# Reshaping a minibinder for an HPF/RaiA family protein

The target surface is a β-sheet with a small nonpolar patch, a charged rim and an exposed strand edge beside a helix. It belongs to an HPF/RaiA family ribosome-associated protein from Silanimonas. All structures and binding outcomes here are computed, not measured.

Target sequence: MRIDLLHRHHPRHADLHDAVLRRALRLLGRVADRIEGLAVSVADLNGPKGGIDRQCQVGAKLRDGRMLHVRARSSEIGKAIDAALHKLSRRIVCDQQRRHSLRRHARSPADRAMATR

Starting minibinder, 91 residues: HEEEEGGGGEEDYYEYTESDLNNPKLQKIMSRMMKELEKRIHGRDPFEVFSEVFEEYEDELMRELGLSPDELSRLFYLIYFYWLDLYRRKQ

Predicted complex (target, then binder):
């Protein structure tokens, strides 16, 4: 499992990169064999205003060729990372359970352009 | 109890494949992005370089494809993983 990390509007810290790696291994360990790679973005959305202003986004490339996306926001970056990784883990676990029904719901960003007149 | 239940109000599960990149308008823009990425990569971190280039195309992508900001965010990762696979095969 490859993990890429991007800081937006944040000083780059080795501690944060390691913290993201440890959290990903802990929270995604049960599904890690299905993940080819992760791309994790963290951002401070408004700085001086405070509040729920830390965001974490995660894209996951699965080994079967699918891509999943999740997002979470919190007042603390660690909590935003945890929430995003939890959402991803639950979705991968639930996806395996739902494969017996073979019912999927997805919408491509590109399909939107065909609907626009 | 807790509020975590799976049916939350946000659509936090989206699933895509490479065939979702087959839009002709998107392919034209991606071709230009790929050329810029090739010029800028030079041993730098792929994710950082991709983010720089993608940011320059965000307005065009939203306008040409009629995307919401959320859809643009998802497209970011879809194009990134597509390009990253191509880039790493050339290494």
């Amino acid at each position: 499992m490859r993990i890429d990390l991007l800081h937006r509007h944040h000083p780059r810290h080795a501690d944060l990169h390691d913290a993201v790696l440890r959290r990903a291994l802990r929270l995604l360990g049960r599904v890690a064999d299905r993940i080819e790679g992760l791309a994790v973005s963290v951002a401070d959305l408004n700085g001086p205003k405070g509040g729920i202003d830390r965001q974490c986004q995660v894209g996951a490339k699965l080994r079967d060729g699918r891509m999943l996306h999740v997002r979470a926001r919190s007042s603390e970056i660690g909590k935003a990372i945890d929430a995003a990784l939890h959402k991803l883990s639950r979705r991968i676990v639930c996806d395996q359970q739902r494969r017996h029904s073979l019912r999927r719901h997805a919408r491509s960003p590109a399909d939107r352009a065909m609907a626009t007149r | 109890h807790e509020e975590e239940e799976g049916g939350g109000g946000e659509e936090d599960y989206y699933e895509y494949t490479e065939s979702d990149l087959n839009n002709p308008k998107l392919q034209k823009i991606m071709s230009r992005m790929m050329k810029e990425l090739e010029k800028r990569i030079h041993g730098r971190d792929p994710f950082e370089v991709f983010s720089e280039v993608f940011e320059e195309y965000e307005d065009e992508l939203m306008r040409e494809l009629g995307l919401s900001p959320d859809e643009l965010s998802r497209l970011f990762y879809l194009i990134y993983f597509y390009w990253l696979d191509l880039y790493r095969r050339k290494q």

Initially, binder Phe47, Tyr77, Tyr80 and Phe81 gather around target Ala39, while a short binder strand pairs with the backbone of target Met67. Each design modifies the parent sequence, meaning the best so far. Substitutions are always in the binder, and target residues are marked as such.

## Design 1: Asp70Asn

What happens when this helix position loses its negative charge?

Prediction: The score is essentially unchanged, and the parent sequence stays. The salt bridge to target Arg71 becomes a hydrogen bond, suggesting that a neutral amide is an adequate partner. Elsewhere, binder Arg88 gains a salt bridge to target Asp4.

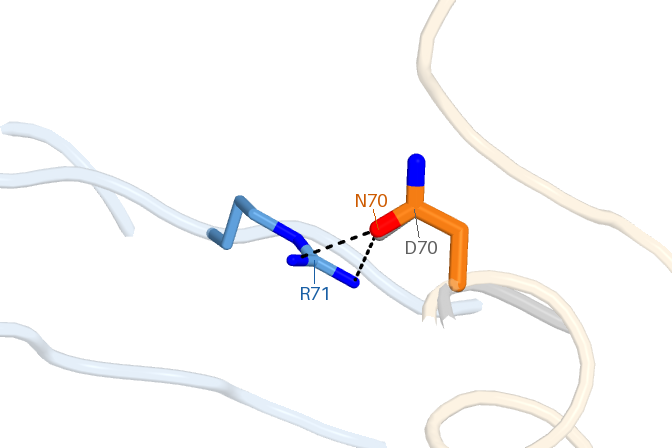
Asp70Asn beside target Arg71, with the old side chain gray, the new one orange and the target residue blue. Only one of the repeated predictions is pictured each time, with dashes for its possible hydrogen bonds; the text counts only contacts that most of the models share.

## Design 2: Asp12Leu, Tyr13His, Tyr80Gln

How does the binder respond to changing two loop residues and a helix tyrosine?

Prediction: It becomes a far poorer predicted binder. In the parent sequence, Asp12 and Tyr13 rest against target Lys87 and Arg91, while Tyr80 covers target Ala39 and hydrogen-bonds to target Asp4. The variant cannot be placed reliably, so its contacts offer no explanation.

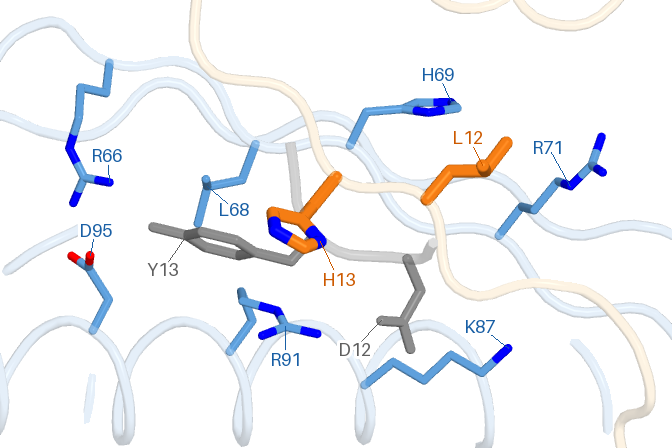
Tyr13His and Asp12Leu, with target residues including Arg71, Lys87 and Arg91.

## Design 3: Glu15Trp, Phe47Trp, Ser73Phe

What do three larger, aromatic side chains do?

Prediction: They are expected to reduce affinity. Trp15 reaches target Leu62 but gives up the salt bridge to target Arg66, and Phe73 settles against target Gln57 and His69. The binder shifts, and Trp47 retains only target Leu6 from the patch Phe47 covered. The added bulk may disturb the fit.

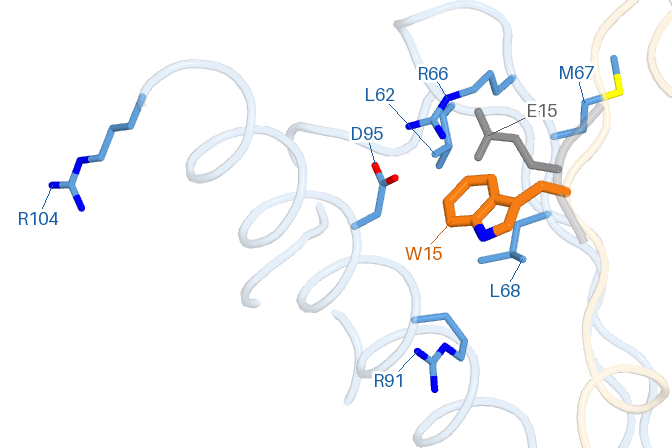
Glu15Trp, with target residues including Leu62, Arg66, Leu68 and Asp95.

## Design 4: Glu48Asp, Leu65Trp, Asp85Tyr

What follows from shortening an acid and adding two aromatics?

Prediction: The design is far inferior by the score. Positions 48 and 85 lose their salt bridges to target Arg12 and Lys61, and packing on target Ala39 and Leu6 thins. New contacts, including Trp65 with target Ala113 and Tyr85 with target Glu36, apparently cannot compensate.

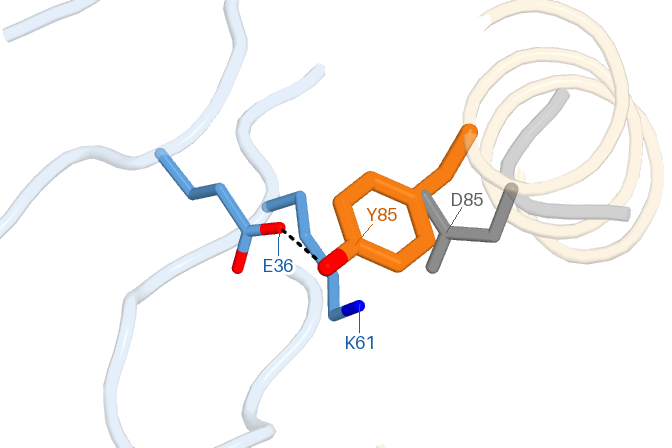
Asp85Tyr with target Glu36 and Lys61.

## Design 5: Leu67Tyr, Glu71Tyr, Tyr77Leu

How does removing an interface tyrosine and adding two elsewhere play out?

Prediction: Expected affinity holds about level, and the parent sequence stays. Neither new tyrosine engages the target steadily. Leu77 trades the ring's broad contact with the sheet for target Val58. The binder shifts, and gains such as Phe76 against target Leu6 may offset the loss.

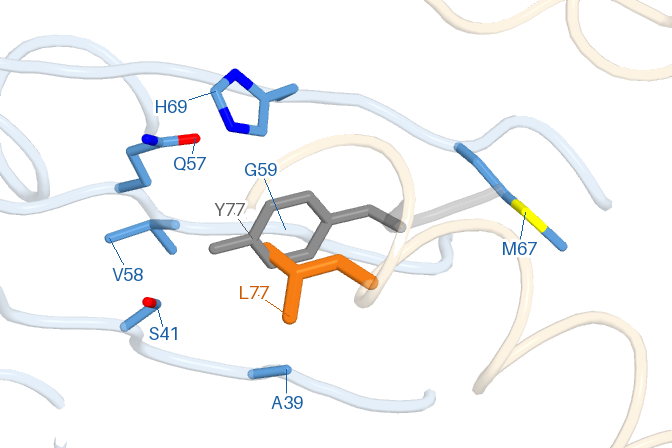
Tyr77Leu, with target residues including Ala39, Ser41 and Val58.

## Design 6: Glu48Asp, Asp70Met, Phe76Tyr

What does Asp48 do in different company?

Prediction: This combination is expected to reduce affinity sharply. The salt bridges to target Arg12 and Arg71 disappear, although Met70 still lies against the latter. Tyr76 only grazes target Leu6. Both designs containing Asp48 fare badly, hinting that glutamate's reach matters, but neither isolates it.

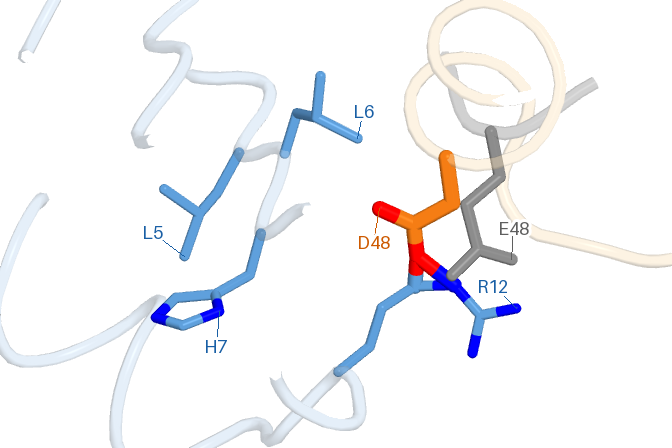
Glu48Asp with target Leu5, Leu6, His7 and Arg12.

## Design 7: Asp12Gln, Tyr13Trp, Leu65Tyr

Do a bulkier, less acidic loop and a new helix tyrosine matter?

Prediction: The design is a comparable predicted binder and is not carried forward. Trp13 leans on target Arg91 as tyrosine did, so the larger ring seems to add little. Gln12 leaves target Lys87 and brushes target His69 and Val70, while position 65 remains without a stable contact.

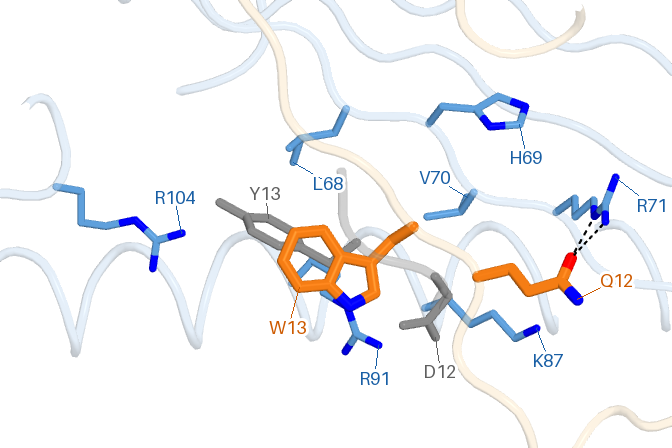
Tyr13Trp and Asp12Gln, with target residues including Val70, Lys87 and Arg91.

## Design 8: Tyr14Glu

What if an acid replaces this ring in the binder's strand?

Prediction: The score hardly moves, and the parent sequence stays. Where Tyr14 only skimmed the target strand, Glu14 forms a backbone hydrogen bond with target His69. Binder Tyr13 also gains a hydrogen bond to target Arg91. Why these additions bring no benefit is unclear.

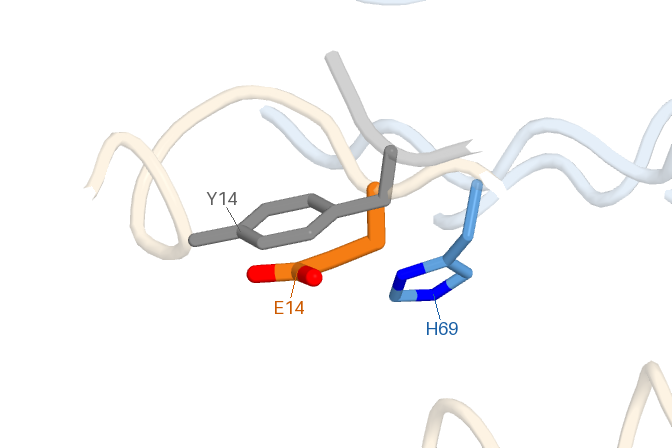
Tyr14Glu with target His69.

## Design 9: Glu4Leu, Glu71Ala, Tyr77Phe

What is the effect of removing two acids and a hydroxyl?

Prediction: Modelled affinity is about the same, and the substitutions are not kept. Phe77 preserves the ring's packing but cannot hydrogen-bond to target Ser41, suggesting that this bond is dispensable here. Leu4 and Ala71 make no lasting target contact.

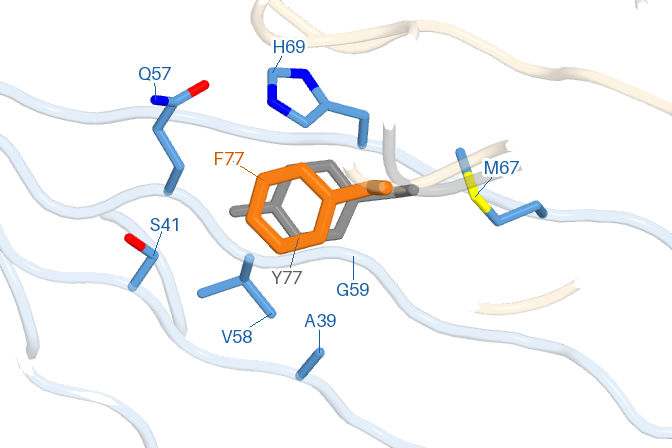
Tyr77Phe, with target residues including Ala39, Ser41 and His69.

## Design 10: Tyr13Val, Tyr14Thr, Ser51Ala

How do three smaller side chains fare?

Prediction: The design is a better predicted binder and becomes the parent sequence. Tyr13 lay against target Arg91 alone; Val13 also meets target Val70 and Lys87, and its backbone hydrogen-bonds to target Arg91. Thr14 pairs with the backbone of target His69. Ala51 stays on target Leu6 but loses serine's hydrogen bond to target Arg8.

Valine and threonine are β-branched and favor extended backbones, which may help this segment lie along the sheet edge. No single substitution can be credited.

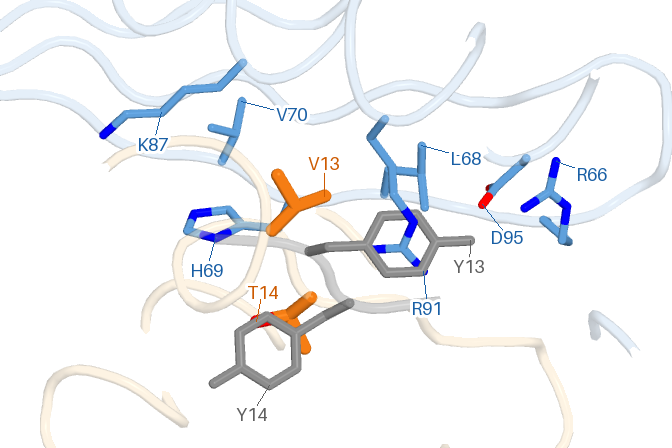
Tyr13Val and Tyr14Thr, with target residues including His69, Val70, Lys87 and Arg91.

## Design 11: Thr14Tyr

What happens when tyrosine returns to position 14?

Prediction: The substitution is expected to enhance affinity and joins the parent sequence. The backbone bond to target His69 persists, so it does not require threonine. Binder Tyr16 gains packing on target Leu68, while Val13 loses its hydrogen bond to target Arg91 and Glu15 its packing on target Arg66. These mixed changes do not clearly explain the gain.

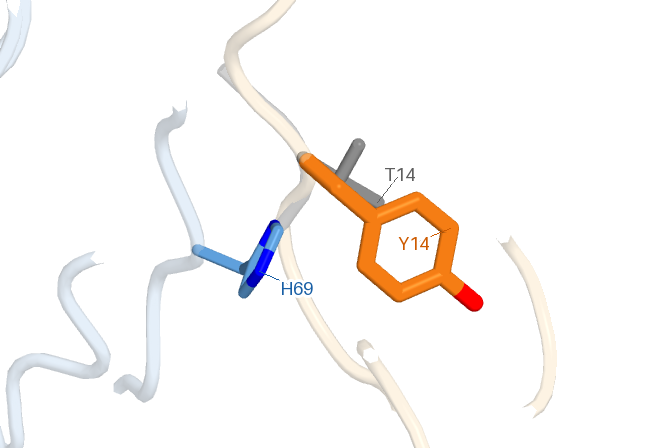
Thr14Tyr with target His69.

## Design 12: Glu10Asp, Asp70Asn, Leu78Val

What does Asn70 do alongside two shortened side chains?

Prediction: Superior by the score, this design becomes the parent sequence. Asp10 loses a faint contact with target Arg91, Asn70 swaps the salt bridge to target Arg71 for a hydrogen bond, and Val78 stays against target Met67. The binder shifts and Tyr16 loses packing, leaving no obvious reason for the improvement. Asp70Asn alone was neutral earlier, so the other substitutions or the new context may matter.

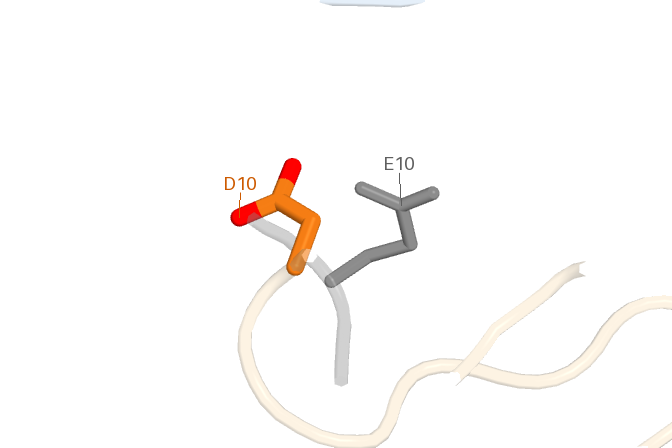
Glu10Asp, with the old binder laid onto the new pose and no target residue near enough to draw.

## Design 13: Tyr14Ile, Asn23His, Leu84Asp

How do a branched strand residue, a loop histidine and a helix acid combine?

Prediction: They yield a much poorer predicted binder. Ile14 keeps the backbone bond to target His69, but His23 loses asparagine's contact with target Met114. Leu84 lightly touched target Asp4, whereas Asp84 forms a salt bridge with target Arg2. Aspartate's low helix propensity may outweigh that attraction.

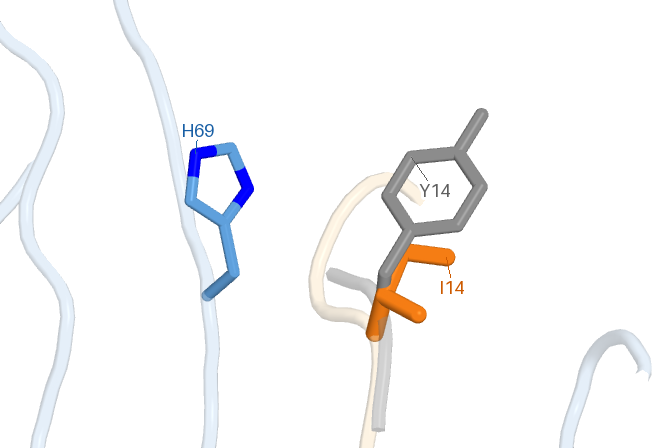
Tyr14Ile with target His69.

## Design 14: Glu2Phe, Tyr14Ile, Asn23His

What if Ile14 and His23 come with Phe2 instead?

Prediction: The result is inferior by the score. Position 2 has no stable target contact before or after. Again the bond to target His69 survives and the contact with target Met114 goes. The shared substitutions are plausible causes, and the milder decline hints that Leu84Asp carried an extra cost.

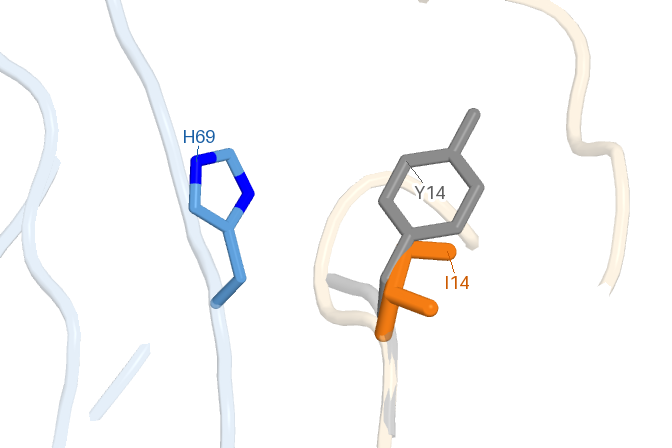
Tyr14Ile beside target His69.

## Design 15: Glu18Gly, Arg74Lys, Tyr77His

What comes of placing glycine, lysine and histidine in the binder's helices?

Prediction: Together they are expected to reduce affinity greatly. Gly18 loses a glancing contact with target Met67, and Lys74 stays on target His69. His77 adds hydrogen bonds to target His69 and Gly59, but Asn70 loses its bond to target Arg71 and Tyr80 leaves target Ala39. Burying a more polar ring, or loosening a helix with glycine, could be responsible.

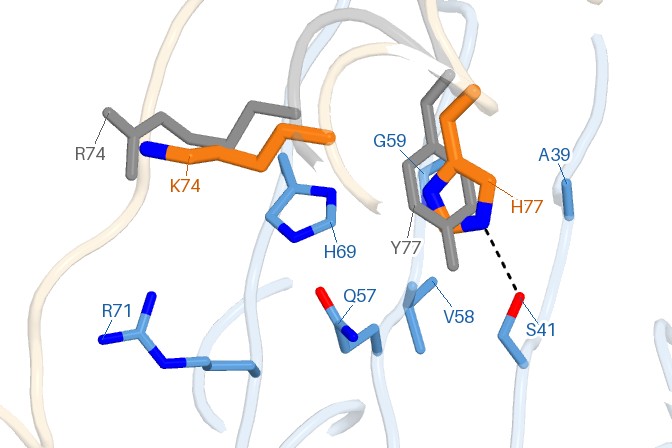
Tyr77His and Arg74Lys, with target residues including Ser41, Gly59, His69 and Arg71.

## Design 16: Tyr16Arg

How does the binder's strand respond to a positive charge?

Prediction: The design is a far poorer predicted binder. Its backbone bond to target Met67 remains although the binder shifts, so that contact does not explain the drop. The ring may support the strand's position, or arginine may be unwelcome near target Arg66.

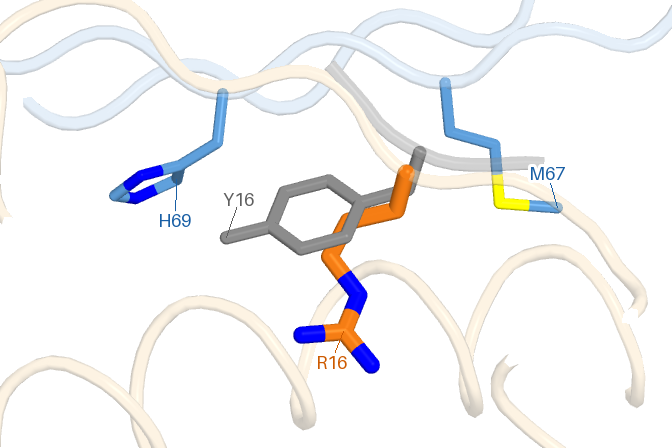
Tyr16Arg with target Met67 and His69.

## The resulting binder

Design 12 is the best overall and a far better predicted binder than the start. It carries Glu10Asp, Tyr13Val, Ser51Ala, Asp70Asn and Leu78Val.

Final sequence: HEEEEGGGGDEDVYEYTESDLNNPKLQKIMSRMMKELEKRIHGRDPFEVFAEVFEEYEDELMRELGLSPNELSRLFYVIYFYWLDLYRRKQ

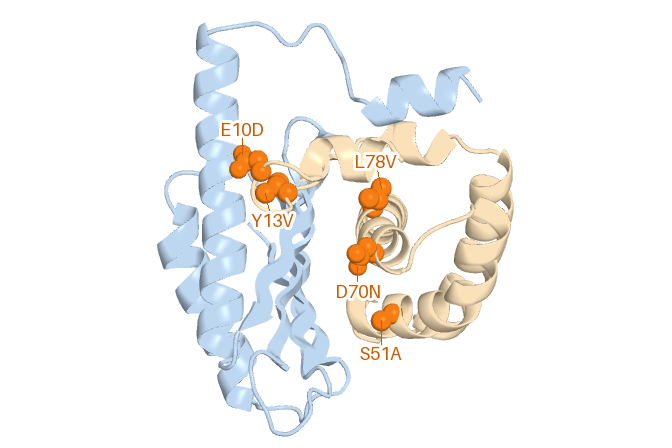
The whole final complex, with the target pale blue, the binder pale orange and side chains that differ from the start as orange spheres.

## What this target wants from a binder

Along the sheet edge, the predictions favor backbone pairing of binder positions 14 and 16 with target His69 and Met67. Side chains still matter: single substitutions favor tyrosine over threonine at 14 and strongly over arginine at 16. Nearby, the best design places compact Val13 against target Val70 and Arg91, and acidic Glu15 between target Arg66 and Arg91.

On the sheet face, the favored arrangement keeps aromatic Phe47, Tyr77, Tyr80 and Phe81 around target Ala39, with small nonpolar Ala51 and Val78 on target Leu6 and Met67. Phe81 is never varied, so its role is inferred from contacts. Position 77 tolerates phenylalanine or leucine in the combinations tried, and position 70 accepts aspartate or asparagine opposite target Arg71.

The predictions argue against Tyr16Arg and, less certainly because substitutions came together, against enlarging Phe47, shortening Glu48, replacing Tyr80 or Asp85, introducing His77 or Asp84, and pairing Ile14 with His23. They favor preserving the overall fit, since an extra hydrogen bond or salt bridge often brings no gain in predicted affinity.